Designing an antibody Fv against a DUF5753 protein

The target was a DUF5753 domain-containing protein from Nocardiopsaceae.

Target sequence: MELHDPRVTYLRDLQRALADRQLGSKLAQTMHRGELTPTLCCDPYLGQAAVRVEDDQFTFLGVTTARVRVSVTRPEECVNELIRQRAGRTIST

Starting antibody Fv, numbered sequentially along each chain: VH: EVQLQQSGPVLVKPGASVKISCKASGYTFTYYPMHWVRQSNGKSLEWIGRILPLVGMASYKHNFKDKASLTVDKSSSTAYMELHSLTSEDSAVYYCARASFDYWGQGTTLTVSS VL: QAVVTQESALTTSPGETVTLTCRSSTGFESPGQSVNWVQEKPDHLFTGLIAGTTKRVPGVPARFSGSLIGDKAALTITGAQTEDEAIYFCALWDDNLNVFGGGTKLTVL

Folding the sequences together gives this model.
């Protein structure tokens, strides 16, 4: 009997939102704080951002801040933020 | 409301290069990839590639990577495709389309004739 | 790598329900995939119908719907109208590539 991890469900929702803009991602297990943790590894266009779920929020490392957080109920907003943070690393106008 | 307006038809000789424009309006240009597609005689569609305007990075279908160059001008919300070393086999109608192919430009007819 | 296959032609009558299908050699069950449906009318007029597999593009008539049925993506026209006579393409986005099907010519008689 397998238990479904709700973090995996939320990350698959984000993966669908990325795919709807034709941006790639892969769902993987990565070591985080000593534990294999579901992680969405995003498209190189997004700087290969690694997104995890903590406290019902998508979390990933921003340009100049420690962590960026977006509610798991707003995967489309998380896509916008991933794009925004990626652009912040390139100085363009 | 979303509109993609392409540049007009082009007639050139073999070996030339051309640059096709696609001006976007009615949405946040930088947050949506822009795709380029061509339709040749016989109604088939070929995906050429895409660009994410906010970062300016493009990727291409393998057979187009030496044929096409995608760029954007974020200040004018305009995407460009330059086509190189044209042959008669490149004669087609070329389209820009927003990601998910929900909105399309009107097409740009390219004729390569000797 | 994926091969996307559509019916070459279908015929229906006004008021009938018709379903166009789109099959991928790699299937449609990955959340990393997206299927889009596009209509081509005469003089190269392309309009998006369905984005993200099931989402109707704003302004598209409610008679158009997208779904997954078994191992296929489907575009269903409930109550076809004569102006629906067109060529319909599906596009599969998967693994950073877009692949178009060959298009289905729908005739409404």
């Amino acid at each position: 009997m397998e238990l479904h991890d709700p973090r995996v469900t939320y990350l698959r929702d984000l993966q669908r939102a990325l795919a709807d803009r034709q941006l790639g991602s892969k769902l993987a297990q990565t070591m985080h704080r000593g534990e294999l943790t579901p992680t969405l590894c995003c498209d190189p266009y997004l700087g290969q951002a690694a997104v995890r779920v903590e406290d019902d929020q998508f979390t990933f490392l921003g340009v100049t801040t420690a962590r960026v957080r977006v509610s798991v109920t707003r995967p489309e907003e998380c896509v916008n933020e991933l794009i925004r943070q990626r652009a912040g690393r390139t100085i363009s106008t | 409301e979303v509109q993609l307006q392409q540049s007009g038809p082009v007639l050139v000789k073999p070996g030339a290069s051309v640059k096709i424009s696609c001006k976007a309006s009615g949405y946040t240009f930088t947050y949506y990839p822009m795709h380029w597609v061509r339709q040749s005689n016989g109604k088939s569609l070929e995906w050429i590639g895409r660009i994410l305007p906010l970062v300016g990075m493009a990727s291409y279908k393998h057979n187009f990577k030496d044929k096409a160059s995608l760029t954007v001008d974020k200040s004018s919300s305009t995407a460009y495709m330059e086509l190189h070393s044209l042959t008669s086999e490149d004669s087609a109608v070329y389209y820009c389309a927003r990601a998910s192919f929900d909105y399309w430009g009107q097409g740009t007819t390219l004729t390569v004739s000797s | 790598q994926a091969v996307v296959t559509q019916e070459s032609a279908l015929t229906t009558s006004p008021g009938e329900t018709v379903t166009l299908t789109c099959r991928s050699s790699t299937g449609f069950e990955s959340p990393g995939q997206s299927v889009n449906w596009v209509q081509e009318k005469p003089d190269h007029l392309f309009t998006g119908l369905i984005a993200g597999t099931t989402k109707r593009v704003p302004g598209v008539p409610a008679r158009f719907s997208g779904s997954l049925i078994g191992d296929k993506a489907a575009l269903t026209i409930t109550g076809a109208q004569t102006e629906d006579e067109a060529i319909y393409f599906c596009a599969l986005w998967d693994d950073n590539l877009n692949v178009f099907g060959g298009g289905t010519k729908l005739t409404v008689l």

All the structures and binding effects here were computed, and however reasonable they look, none was measured.

The first design made the change H:Leu52→Phe (H: and L: mark the binder's heavy and light chains, and target residues have no prefix). This CDR-H2 leucine only grazed Leu23 and Tyr45. The design ranked about level with the start, which remained the parent, the best design so far. Phenylalanine rested against Tyr45, Leu46 and Ile83, but hydrogen bonds to Tyr45 and Gln22 were lost elsewhere, perhaps cancelling the gain.

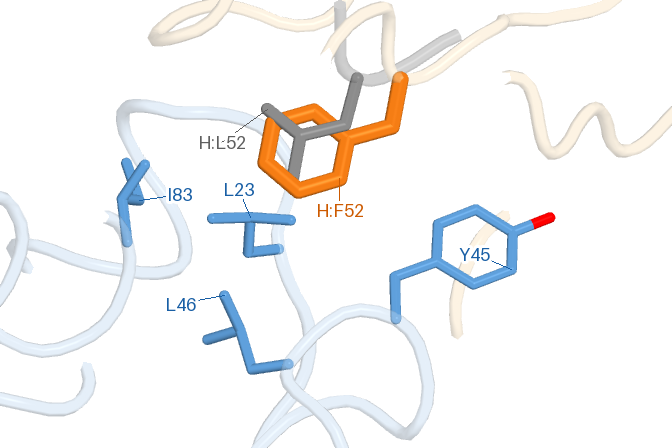
H:Leu52→Phe near Leu23, Tyr45, Leu46 and Ile83, with the old side chain gray, the new one orange and target residues blue. These views use one predicted model apiece and draw its polar contacts as dashes; the text goes by what most predictions agree on, which may be fewer bonds.

H:Ser100→Thr altered a CDR-H3 serine that hydrogen-bonded to the backbone of Asp20 and, through its own backbone, to Gln22. Binding was predicted to be weaker. The complex could not be modelled reliably, so no contacts explained the cost of the added methyl group.

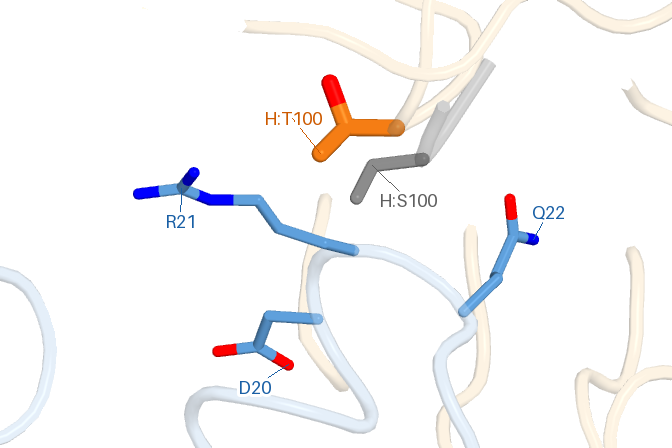
H:Ser100→Thr laid onto the parent's pose, beside Asp20, Arg21 and Gln22.

Next, H:Pro33→Phe came with L:Pro31→Ala. The former proline, in CDR-H1, lay against Arg21 and Leu23, and the latter, in CDR-L1, against Gln15. This design ranked better and became the parent. H:Phe33 spanned Gln22, Leu23 and Tyr45, while L:Ala31 hardly reached Gln15. An aromatic ring plausibly suited the leucine and tyrosine in these target loops, though neither change was tested alone.

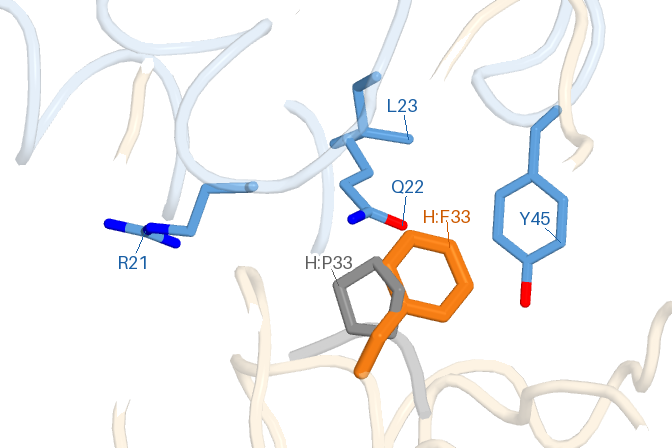
H:Pro33→Phe with Arg21, Gln22, Leu23 and Tyr45.

H:Leu52→Phe was then paired with L:Ala31→Gly. In this parent the leucine contacted Tyr45 and Ile83, and the alanine brushed Gln15. Predicted binding was essentially unchanged, and the parent stayed. The phenylalanine touched only Tyr45, and glycine was as marginal as alanine had been, so neither seemed to offer useful new packing.

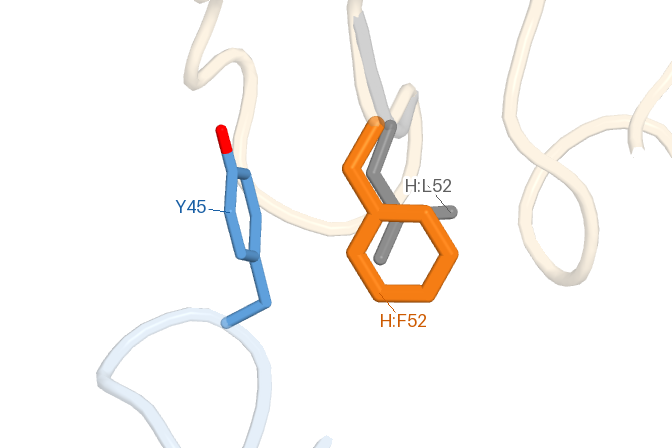
H:Leu52→Phe beside Tyr45, with the parent laid onto the new pose.

In CDR-L3, L:Trp93→Phe replaced a tryptophan that covered Ala19, Gln22, Leu23 and Gly24. The design was predicted to bind more tightly and was carried forward. Phenylalanine kept all those contacts except Gly24, while H:His35 regained its contact with Gln22 and H:Ser59 its hydrogen bond to Tyr45. The smaller ring may have let the binder settle differently against the target loops, although some heavy-chain packing on Asn80, Ile83 and Arg84 went missing.

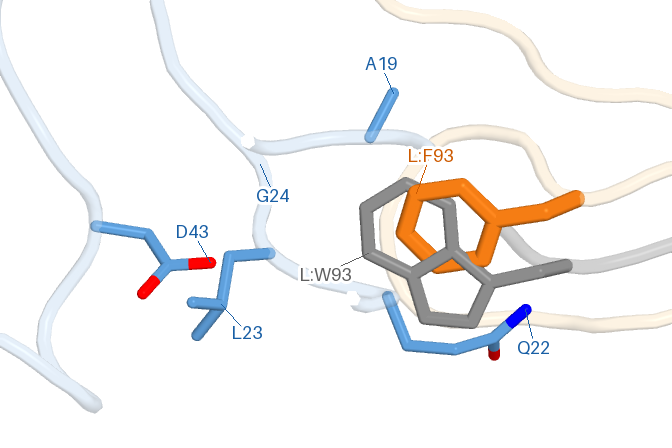
L:Trp93→Phe among Ala19, Gln22, Leu23, Gly24 and Asp43.

Another design combined H:Leu52→Asp with L:Asn36→Thr. The leucine sat against Tyr45, and the CDR-L1 asparagine skimmed Gln22. The pair ranked worse. Aspartate hydrogen-bonded to Tyr45 and formed a salt bridge with Arg86, but H:Ser59 lost a hydrogen bond to Tyr45 and the threonine had no lasting contact. The salt bridge may not have repaid the cost of stripping water from aspartate, or the light-chain change may have been responsible.

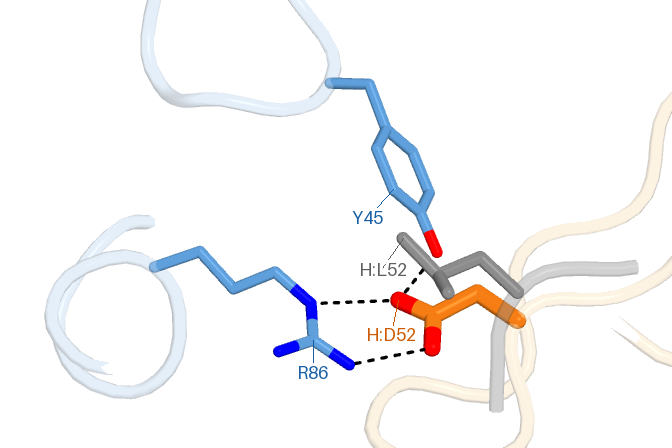
H:Leu52→Asp with Tyr45 and Arg86.

L:Phe93→Ser exchanged the ring lying over Ala19, Gln22 and Leu23 for a small polar side chain. It was expected to hurt badly. No dependable binding arrangement emerged, which suggested that a large side chain here helped seat the binder.

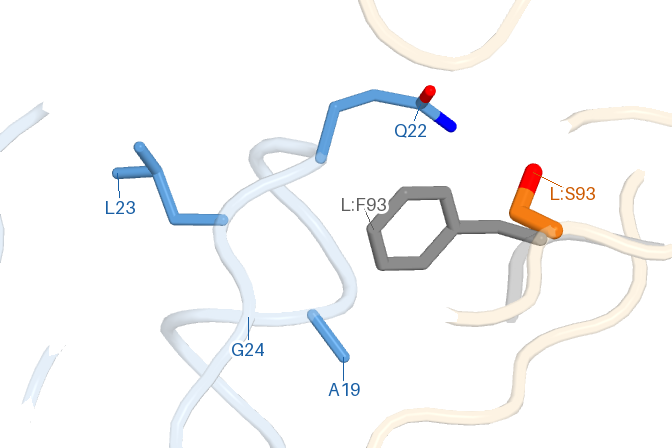
L:Phe93→Ser laid onto the parent's pose, near Ala19, Gln22, Leu23 and Gly24.

L:Ala31→Leu enlarged a residue that now contacted Gln15 on a target helix. The prediction was for weaker binding. Leucine leaned on Arg12 instead, and H:Tyr31 lost its backbone hydrogen bond to Arg21. Hydrophobic bulk beside this polar stretch of helix may have nudged the binder out of position.

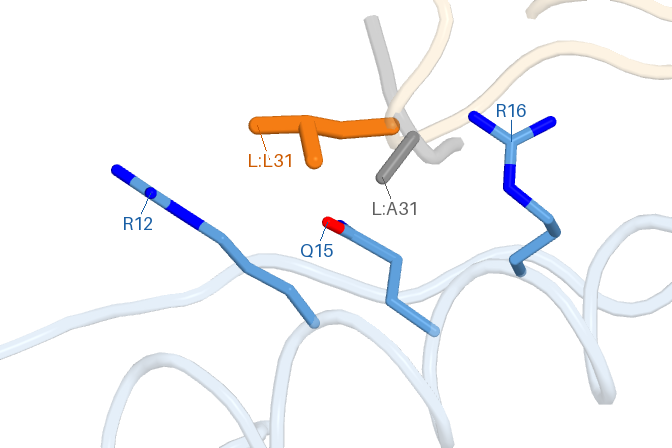
L:Ala31→Leu alongside Arg12, Gln15 and Arg16.

Back in CDR-H3, H:Ala99→Asp replaced an alanine that made only glancing contact with Gln22. The design ranked far better and took over as parent. Aspartate lay against Arg21 and formed a salt bridge with it, while H:Tyr31 picked up Ala87 and L:Ala31 picked up Arg12. The likeliest explanation was that an underused position now supplied a negative charge within reach of the positive arginine.

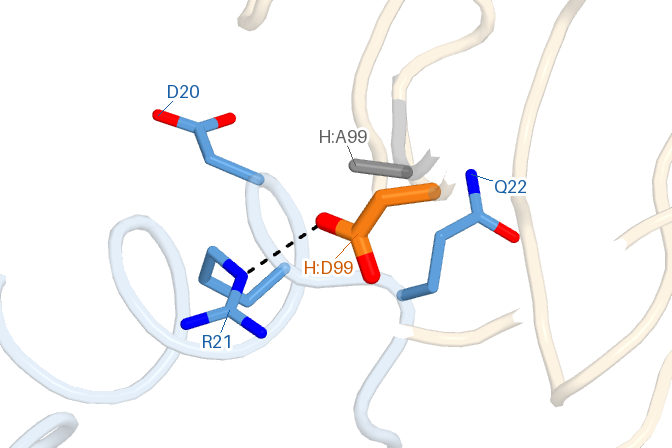
H:Ala99→Asp with Asp20, Arg21 and Gln22.

H:Phe33→Trp and H:Ser59→Ala were tried together. The phenylalanine contacted Gln22, Leu23 and Tyr45, and the CDR-H2 serine hydrogen-bonded to Tyr45 through both side chain and backbone. The combination was expected to hurt. Tryptophan kept the packing and added hydrogen bonds to the backbones of Arg21 and Gln22, but alanine scarcely met Tyr45, and H:Leu52 lost touch with it too. A looser hold on Tyr45 could have outweighed the new bonds, with either change contributing.

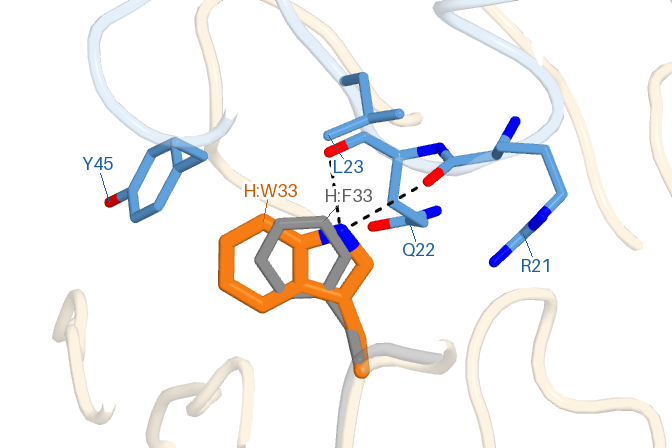
H:Phe33→Trp beside Arg21, Gln22, Leu23 and Tyr45.

The following design carried H:Asp99→Glu and L:Gly52→Ile. The aspartate was paired with Arg21, while the CDR-L2 glycine lay just within reach of Asp20. It ranked worse than the parent. Glutamate kept the salt bridge and also touched Gln22. Isoleucine pressed against Asp20, which lost its hydrogen bond from L:Ser34. Either the longer acid or a nonpolar group crowding Asp20 could have accounted for the drop.

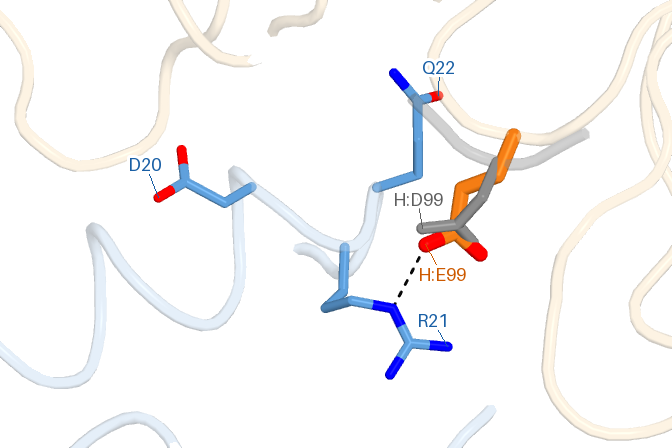
H:Asp99→Glu near Asp20, Arg21 and Gln22.

L:Gly32→Asn gave a side chain to a CDR-L1 position that lightly brushed Gln15 and Ala19. The ranking hardly moved, and the change was not kept. Asparagine contacted Gln15 and hydrogen-bonded to the backbone of Ser25. Those gains were possibly offset as H:Ser59 lost its backbone bond to Tyr45 and L:Ala31 came away from Arg12.

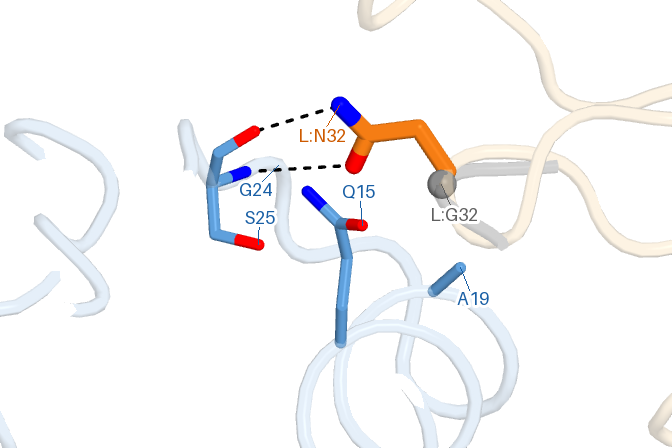
L:Gly32→Asn with Gln15, Ala19, Gly24 and Ser25.

L:Ala31→Asn arrived with L:Phe93→Val. The alanine touched Arg12 and Gln15 and shared a backbone-to-backbone hydrogen bond with Arg16, and the phenylalanine covered Ala19, Gln22 and Leu23. This design was predicted to bind much more weakly. Its placement on the target was too uncertain to assign contacts. Loss of the ring would fit the earlier serine result, but the asparagine may also have mattered.

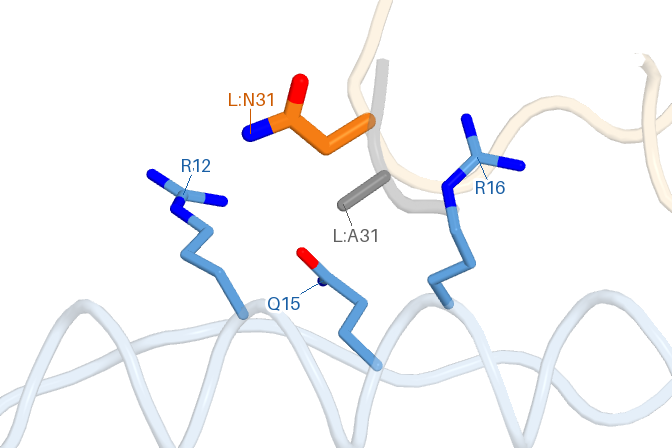
L:Ala31→Asn beside Arg12, Gln15 and Arg16.

Then came L:Phe28→Ile with L:Phe93→Trp. L:Phe28, in CDR-L1, had no consistent contact with the target, whereas L:Phe93 rested on Ala19, Gln22 and Leu23. The design ranked about the same, leaving the parent in place. Isoleucine likewise had no regular partner. Tryptophan added contact with Gly24 and a hydrogen bond to Gln22, while L:Ala31 lost Arg12 and Gln15. Both rings thus seemed workable at L:93, and phenylalanine's earlier advantage may have depended on the surrounding sequence.

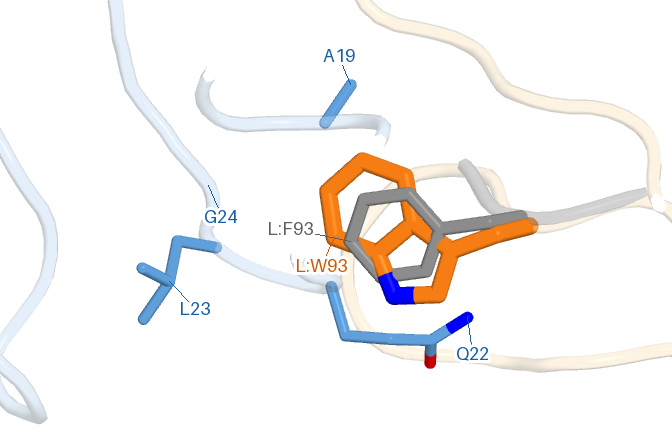
L:Phe93→Trp with Ala19, Gln22, Leu23 and Gly24.

H:Phe33→Tyr added a hydroxyl to the ring set against Gln22, Leu23 and Tyr45. The result ranked far worse. Tyrosine touched the same residues, but H:Arg50 lost a hydrogen bond to Gln22, H:Val55 parted from Arg86 and H:Met57 from Pro44. The hydroxyl may have disturbed how CDR-H2 met the target, although the contacts only partly explained so large a drop.

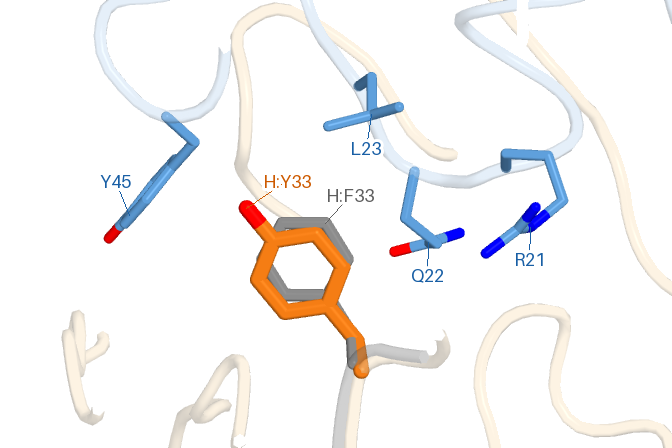
H:Phe33→Tyr among Arg21, Gln22, Leu23 and Tyr45.

L:Ser34→Lys replaced a CDR-L1 serine that touched Ala19 and hydrogen-bonded to Asp20. This change was expected to hurt. Lysine lay along Arg16, Ala19 and Asp20 and made a salt bridge with Asp20, but the backbone bond between L:Ala31 and Arg16 disappeared, as did the salt bridge between L:Lys55 and Glu76. Fitting in the long side chain apparently cost more than its charge pairing returned.

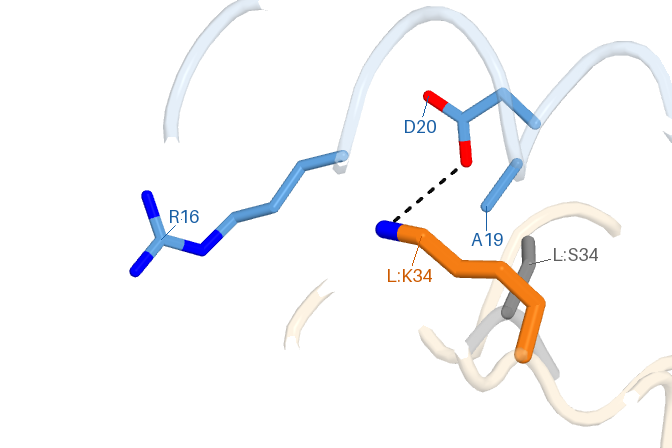
L:Ser34→Lys near Arg16, Ala19 and Asp20.

H:Tyr31→Phe was combined with H:Val55→Phe. The CDR-H1 tyrosine contacted Ile83 and Ala87 and bonded through its backbone to Arg21, while the CDR-H2 valine touched Arg86. Together the changes were predicted to weaken binding. H:Phe31 kept the backbone bond and met Asn80, Ile83 and Arg84, and H:Phe55 reached Tyr45 as well as Arg86. However, H:Arg50 lost a hydrogen bond to Gln22, and H:Leu54 and H:Met57 lost packing. Either change might have unsettled CDR-H2.

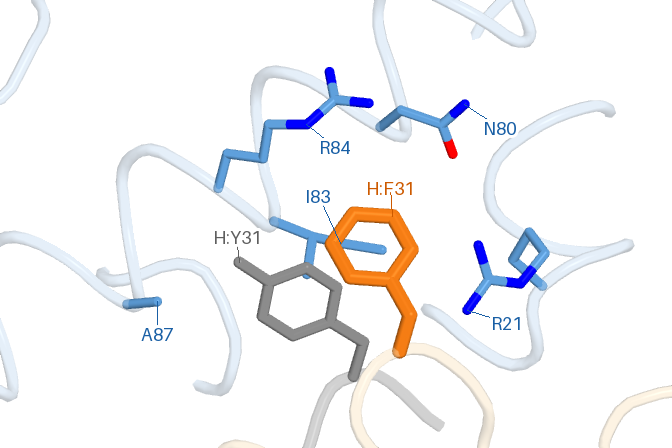
H:Tyr31→Phe with Arg21, Asn80, Ile83, Arg84 and Ala87.

The best design overall carried H:Pro33→Phe, L:Pro31→Ala, L:Trp93→Phe and H:Ala99→Asp. It ranked far better than the start, and its interface was modelled with confidence.

Its sequence: VH: EVQLQQSGPVLVKPGASVKISCKASGYTFTYYFMHWVRQSNGKSLEWIGRILPLVGMASYKHNFKDKASLTVDKSSSTAYMELHSLTSEDSAVYYCARDSFDYWGQGTTLTVSS VL: QAVVTQESALTTSPGETVTLTCRSSTGFESAGQSVNWVQEKPDHLFTGLIAGTTKRVPGVPARFSGSLIGDKAALTITGAQTEDEAIYFCALFDDNLNVFGGGTKLTVL

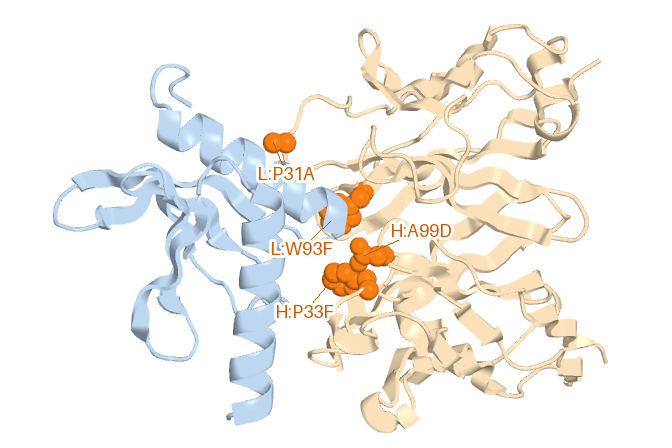
The whole complex, with the target pale blue, the binder pale orange and the side chains that differ from the start as orange spheres.

Against this target, the predictions favored a binder that gripped the stretch from Ala19 to Leu23 together with Tyr45. The clearest gain came from aspartate at H:99, facing Arg21. The preferred packing came from phenylalanine at H:33, against Gln22, Leu23 and Tyr45, and an aromatic ring at L:93, where phenylalanine did at least as well as tryptophan. Around them, the best design kept H:Arg50 and L:Asn98 hydrogen-bonded to Gln22, H:Ser59 to Tyr45 and L:Ser34 to Asp20, with a small residue at L:31 and hydrophobic CDR-H2 side chains along Tyr45, Arg86 and Ala87.

The predictions argued against removing the ring at L:93, and against tyrosine at H:33, threonine at H:100, leucine at L:31 and lysine at L:34. Extra bulk or a new salt bridge was not enough in itself, and designs that gained these while giving up established hydrogen bonds generally ranked no better, and often worse.